# Reading substitutions in a two-helix minibinder against a phage protein

The target is a phage protein, or possibly one domain of it. The binder is a 76-residue minibinder that meets it with two helices. The binding changes given here, like the structures, come from a computational model; nobody has observed them in an experiment.

Target sequence: MADQKFIDIKVIQGGWNVDAGQQPEQASDLYSIAQDVKHRIMESGLARRLLAERNPTLRADVLVQIEQAAEQDERIIPGSVYANETKIGTVELTAKAFDFSDSIDIEVNQ

Starting binder sequence: NEKLKKELKELNELIASMEEELMKMSDEYKKEINEAIKKGESLVPVKNKHHKKVREPAEEYFEAKSEKRKLEKKLQ

A model of the two together, with the target as the first chain:
Amino acid sequence: MADQKFIDIKVIQGGWNVDAGQQPEQASDLYSIAQDVKHRIMESGLARRLLAERNPTLRADVLVQIEQAAEQDERIIPGSVYANETKIGTVELTAKAFDFSDSIDIEVNQ
Amino acid sequence: NEKLKKELKELNELIASMEEELMKMSDEYKKEINEAIKKGESLVPVKNKHHKKVREPAEEYFEAKSEKRKLEKKLQ
């Protein structure tokens, strides 16, 4: 309930220093992609699995699965997804989407 | 306008081919991940191999899409 609003979606300057200020319409599209990717990861149960996994090697493998799940969205450029655990139970993803020069920054909490 | 329309048509065909190639690479990646899981192997090497393999094709696709936008502006 209290943590449901923490979708931390940030338009990151990508590629060749593209100015996000000239992309209000594109920022809405990127937000939609990021929200869909977040929902896919949340529904997959991978973030929960990460919380339950204590073996560092297996935790790294869960992060790989999170990255692969995000790449399943056709709008995401293959090979552009990186997932990092920034604190226990919190994963930050960065990705690039086709047709957009800005990067996406997604925070997934459980 | 006819030169630009022909260039745009050829570029669209190239982009479609690049999309198919990228989708094939993503499908192969998914299969390799699943196989490594079944074997109990580490997934990080599989991801690293995929990222190295896909980087250049993905960059070429991005450049082609950028060129398409430039041609579309010229046709306006």

In the starting pose, the binder lies against a target helix (Ala60 to Glu71), the loop after it (Glu74 to Val81), Tyr82, and a second loop (Lys96 to Ser101). From binder helix 1, Leu22 packs on target Pro78 and Phe98, while Ser26, Tyr29 and Lys30 face target Gln68 and Glu71. From binder helix 2, Leu43 sits on target Asp61, Val64 and Gln65, Lys47 pairs with Glu67, and His50 and His51 follow. Further along, Val54, Tyr61, Phe62 and Lys65 reach the two loops. This design is the first reference; a mutant replaces it only if it is predicted to bind better.

## 1. Proline in place of Lys65

This substitution is predicted to be strongly deleterious, so the reference stays. Lys65, late in binder helix 2, forms a salt bridge with target Asp99. Proline has no charge to offer, and the model finds no reliable placement for it. Proline also fits poorly inside a helix, which may matter more than the lost charge; this mutant cannot separate the two.

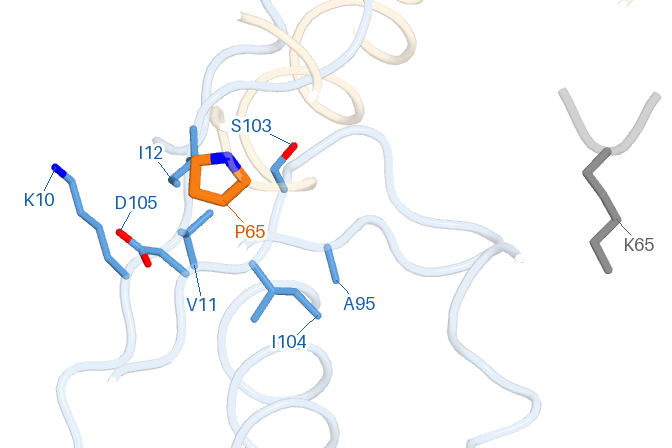
Proline (orange) in place of binder Lys65 (gray), laid onto the earlier design's pose, with target residues Lys10, Val11, Ile12, Ala95, Ser103, Ile104 and Asp105 in blue. The close-ups each come from a single predicted structure, whose polar contacts are dashed; the text follows the consensus of the predictions, so the two can differ.

## 2. Glutamine in place of His50

The mutant is inferior to the reference by the score, and the substitution is dropped. His50, in binder helix 2, hydrogen-bonds to target Glu71 and packs against it. Gln50 leaves Glu71 and makes only slight contact with Pro78. Elsewhere, Val54 gains Gly79, but Leu22 loses Pro78 and Tyr29 loses both Gln68 and Glu71. Glutamine is polar too, so polarity alone does not explain the result; the wider loss of packing probably contributes.

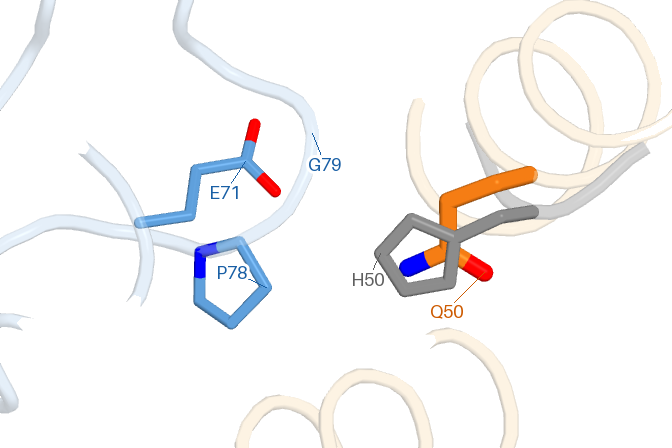
Glutamine in place of binder His50, with target residues Glu71, Pro78 and Gly79.

## 3. Isoleucine in place of Lys30

This one is predicted to diminish binding, and the reference is unchanged. Lys30, on binder helix 1, lays its long chain against target Gln68. Ile30 is shorter, uncharged and only grazes the same residue. A greasy side chain probably gains little beside a polar glutamine.

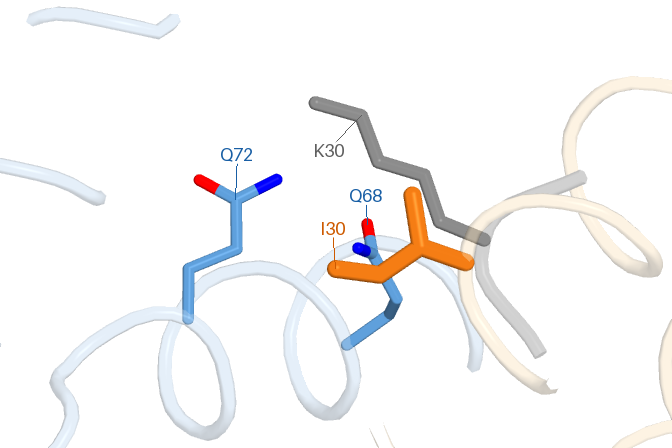
Isoleucine in place of binder Lys30, with target residues Gln68 and Gln72.

## 4. Histidine in place of Ser26, with asparagine in place of Leu43

Together, these substitutions are predicted to be severely deleterious, and neither is kept. Ser26, on binder helix 1, hydrogen-bonds to target Glu71. Leu43, at the start of the helix 2 contact surface, packs on Asp61, Val64 and Gln65, while its backbone hydrogen-bonds to Asp61. Neither new residue has a dependable modelled position. Polar asparagine is a plausible poor match for Val64, but the pair cannot show which change does the damage.

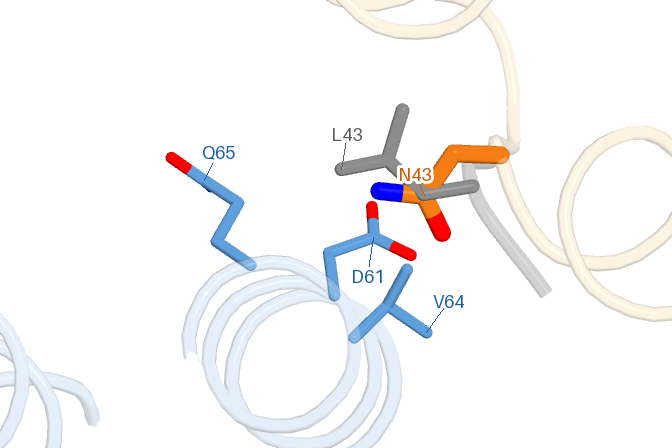
Asparagine in place of binder Leu43, laid onto the earlier design's pose, with target residues Asp61, Val64 and Gln65.

## 5. Asparagine in place of Ser26

Binding is predicted to diminish, though less drastically than with the preceding pair, and serine remains. The starting contact is again the hydrogen bond from Ser26 to target Glu71. Asn26 could in principle hydrogen-bond as well, yet the model does not place it with confidence. Its larger size may be the difficulty at this spot.

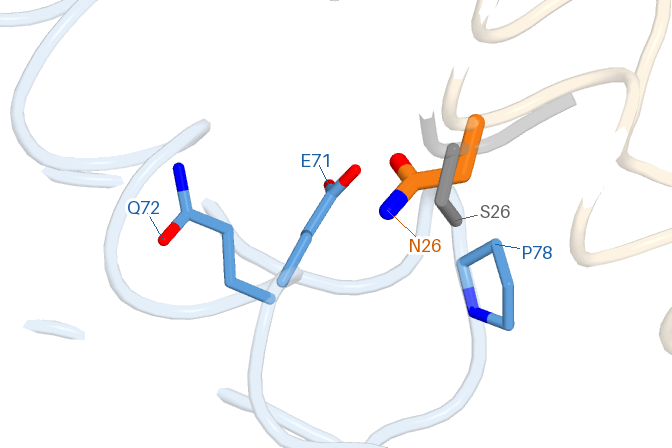
Asparagine in place of binder Ser26, with target residues Glu71, Gln72 and Pro78.

## 6. Tyrosine in place of Leu43

Here the predicted loss is large, and Leu43 stays in the reference. Leucine covers target Asp61, Val64 and Gln65 in the starting pose. Tyrosine is bulkier and carries a polar hydroxyl, and no trustworthy position emerges for it. The likely reading is that this site has little room for a large ring.

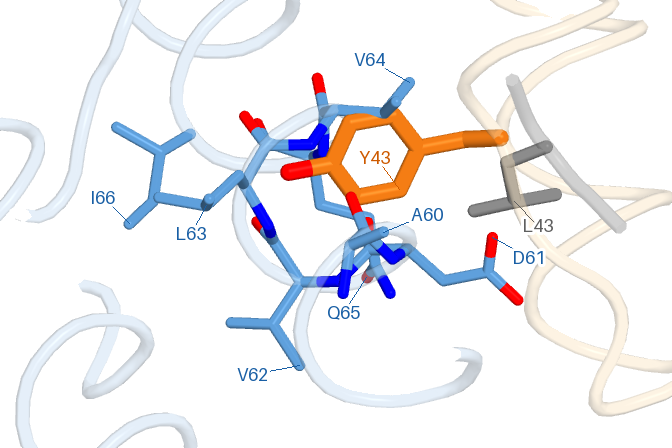
Tyrosine in place of binder Leu43, laid onto the earlier design's pose, with target residues Ala60, Asp61, Val62, Leu63, Val64, Gln65 and Ile66.

## 7. Alanine in place of Val44

This mutant is far inferior by the score, so valine is retained. Val44 follows Leu43 on binder helix 2 and has only light contact with target Ala60, Asp61 and Val64. Ala44 is smaller, and its placement is uncertain. Lost hydrophobic bulk fits the direction of the change, but such light contacts do not explain its size.

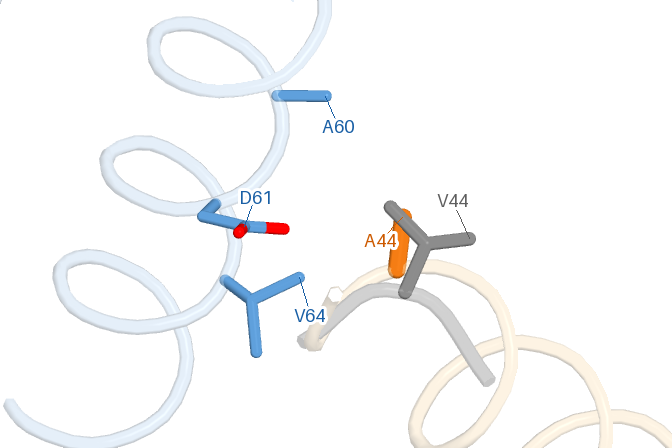
Alanine in place of binder Val44, with target residues Ala60, Asp61 and Val64.

## 8. Valine in place of Leu22, with isoleucine in place of Lys47

The combination is predicted to diminish binding and is not carried forward. Val22 keeps target Pro78 but loses Phe98. Ile47 keeps Val64 but gives up both the packing and the salt bridge with Glu67. There are gains: Met23 packs on Pro78, Ser42 hydrogen-bonds to Asp61, and Arg55 forms its own salt bridge with Glu67. Against these, Tyr29 and His50 lose Glu71 contacts and Lys30 loses Gln68. Shorter reach at 22 and missing charge at 47 are both plausible causes, and they cannot be separated here.

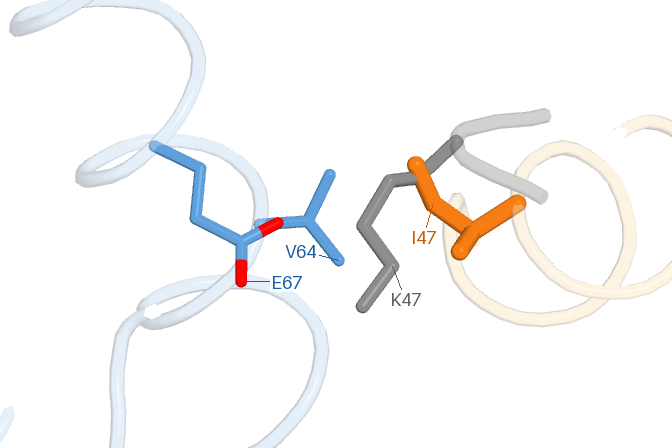
Isoleucine in place of binder Lys47, with target residues Val64 and Glu67.

## 9. Glutamate in place of Leu22

The substitution is predicted to be highly deleterious, and the reference keeps leucine. Leu22 packs on target Pro78 and Phe98 from binder helix 1. Glu22 has no reliable position there. A negative charge is likely a poor partner for this proline and phenylalanine.

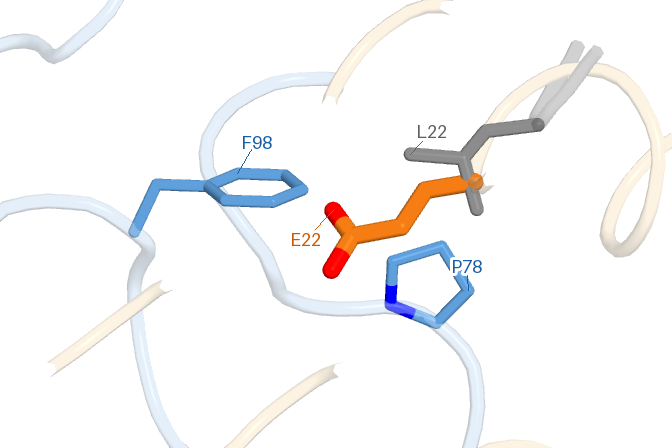
Glutamate in place of binder Leu22, with target residues Pro78 and Phe98.

## 10. Arginine in place of Lys47

This substitution is predicted to boost binding by a wide margin, and the mutant becomes the new reference. Arg47 retains the salt bridge with target Glu67 and the packing on Val64, and adds packing on Tyr82. Lys30 loses its contact with Gln68, evidently at no net cost. Arginine's larger, still positive side chain probably lets it keep the charge pairing while covering more surface.

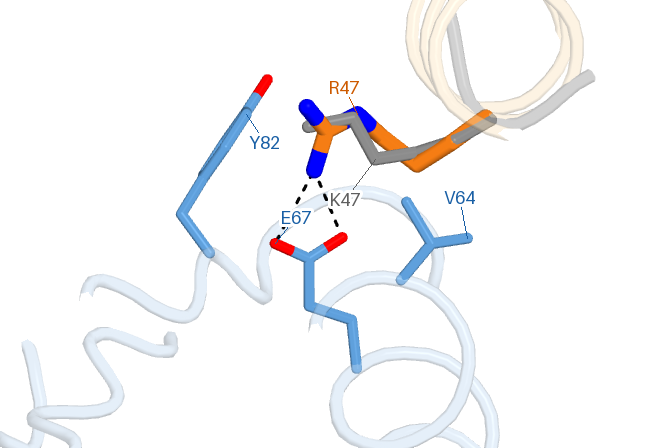
Arginine in place of binder Lys47, with target residues Val64, Glu67 and Tyr82.

## 11. Isoleucine in place of Ala58

The mutant is superior by the score and takes over as the reference, now carrying Arg47 and Ile58. Ala58, on binder helix 2, barely reaches target Ile77; Ile58 packs on Ile77 and Ser80. Met23 also gains Pro78 and Ile33 gains Gln68, while Tyr29 loses Gln68 and His50 loses its hydrogen bond to Glu71. Added hydrophobic bulk beside Ile77 is the likely benefit.

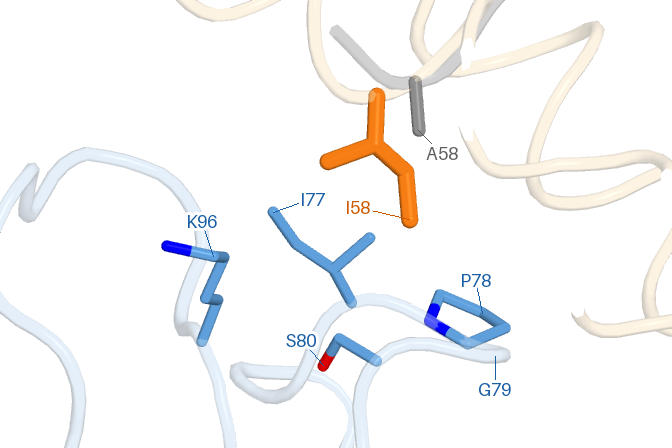
Isoleucine in place of binder Ala58, the old binder laid onto the new pose, with target residues Ile77, Pro78, Gly79, Ser80 and Lys96.

## 12. Arginine in place of Glu41, with phenylalanine in place of Gln76

The pair is predicted to be neutral, and the reference does not change. Glu41, in a binder loop, makes only marginal contact with target Asp61, and so does Arg41. Position 76 has no steady target contact before or after. With so little touching the target, a small effect is unsurprising.

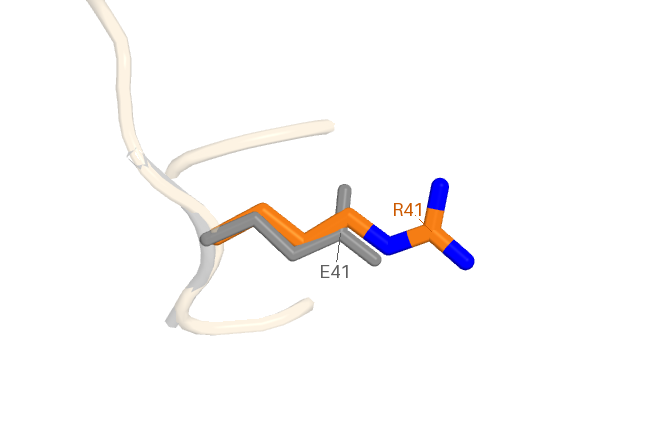
Arginine in place of binder Glu41, with no target residue close enough to be drawn.

## 13. Methionine in place of Phe62

This change is predicted to be strongly deleterious, so phenylalanine stays. In the current reference, Phe62 on binder helix 2 packs on target Ile77 and Lys96. Met62 keeps Lys96 and picks up Ser101, but loses Ile77. Nearby, Tyr61 loses its hydrogen bond to the backbone of Asp99, and Lys65 loses its salt bridge with that residue. Tyr29 gains a hydrogen bond to Gln68, and Glu19 no longer sits near the like charge of Asp99. Methionine is hydrophobic too, so the aromatic ring itself probably matters.

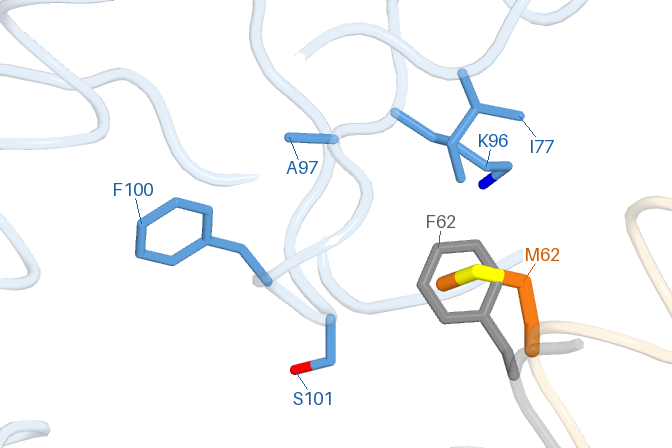
Methionine in place of binder Phe62, with target residues Ile77, Lys96, Ala97, Phe100 and Ser101.

## 14. Arginine in place of Met23, with phenylalanine in place of Val54

Together, these are predicted to be beneficial, and both enter the new reference. Met23 packs on target Pro78 and Phe98; Arg23 trades that for a hydrogen bond to the backbone of Glu74. Val54 packs on Gly79, whereas Phe54 covers Pro78 as well. Leu22 gains Phe98, Tyr29 gains a hydrogen bond to Gln68, and Arg47 packs on Tyr82. The larger aromatic surface at 54 may help, but the credit cannot be divided between the two.

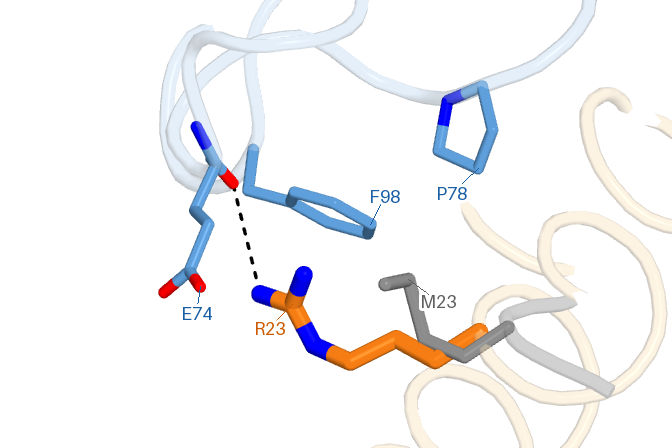
Arginine in place of binder Met23, with target residues Glu74, Pro78 and Phe98.

## 15. Isoleucine in place of Lys65

The substitution is predicted to be neutral, and the reference keeps lysine. Ile65 loses the salt bridge and only brushes target Asp99. Meanwhile, Arg69 gains a hydrogen bond to the backbone of Asp99, and Arg23 packs on Phe98. These gains may offset the lost charge pairing.

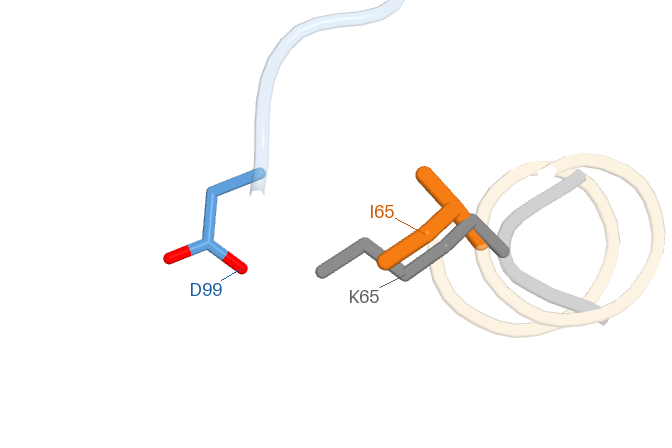
Isoleucine in place of binder Lys65, with target residue Asp99.

## 16. Glutamate in place of Arg69

Reversing this charge is also predicted to make no real difference, and the reference stands. Arg69, near the end of the helix 2 contacts, scarcely meets target Ser101, and Glu69 has no steady contact at all. The position appears to be too peripheral to matter much.

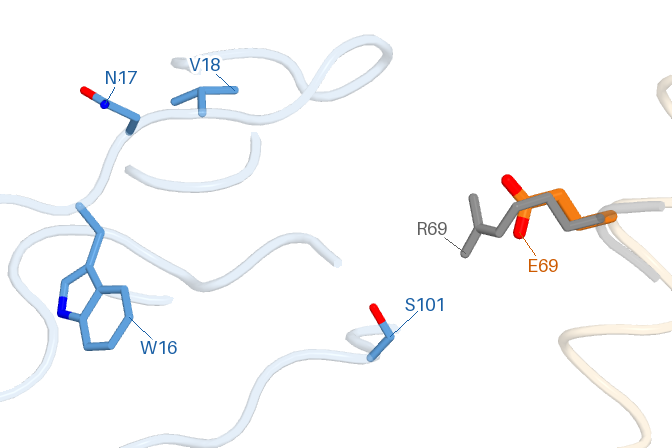
Glutamate in place of binder Arg69, with target residues Trp16, Asn17, Val18 and Ser101.

## The final design

The best design is the reference from mutant 14, with Arg23, Arg47, Phe54 and Ile58. It is predicted to bind far better than the start, through a confidently modelled interface.

Final binder sequence: NEKLKKELKELNELIASMEEELRKMSDEYKKEINEAIKKGESLVPVRNKHHKKFREPIEEYFEAKSEKRKLEKKLQ

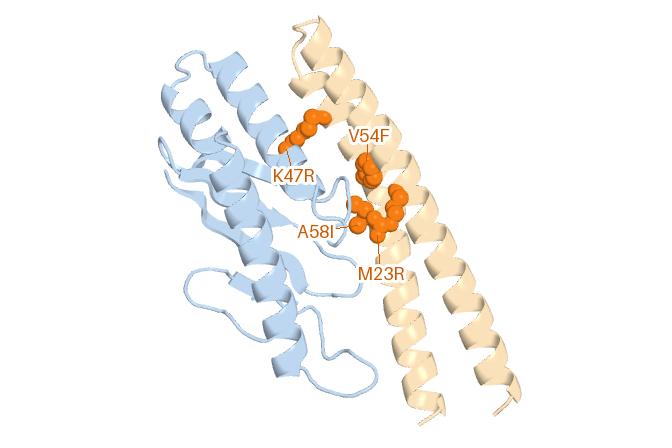
The whole final complex, with the target in pale blue, the binder in pale orange and the side chains that differ from the start as orange spheres.

## What this target wants from a binder

The predictions favor a hydrophobic helix 2 face with well-placed positive charge. Leucine at 43 suits target Asp61, Val64 and Gln65, and valine at 44 is better left untrimmed. Arginine at 47 is the clearest gain, pairing with Glu67 while covering Val64 and Tyr82. Isoleucine at 58 suits Ile77 and Ser80, and phenylalanine at 62 is favored over methionine. Phenylalanine at 54 and arginine at 23 are supported only as a pair.

On helix 1, leucine at 22 suits Pro78 and Phe98, and glutamate there is best avoided. Serine at 26 is favored over asparagine, although its hydrogen bond to Glu71 is absent from the final pose. Histidine at 50 and lysine at 30 did better than their replacements in the starting design, but later references lose their original contacts without a predicted penalty, so the reasons remain open.

At 65, avoid proline; the salt bridge to Asp99 looks dispensable, since isoleucine is predicted to be neutral. Positions 41, 69 and 76 offer little leverage in the changes tried.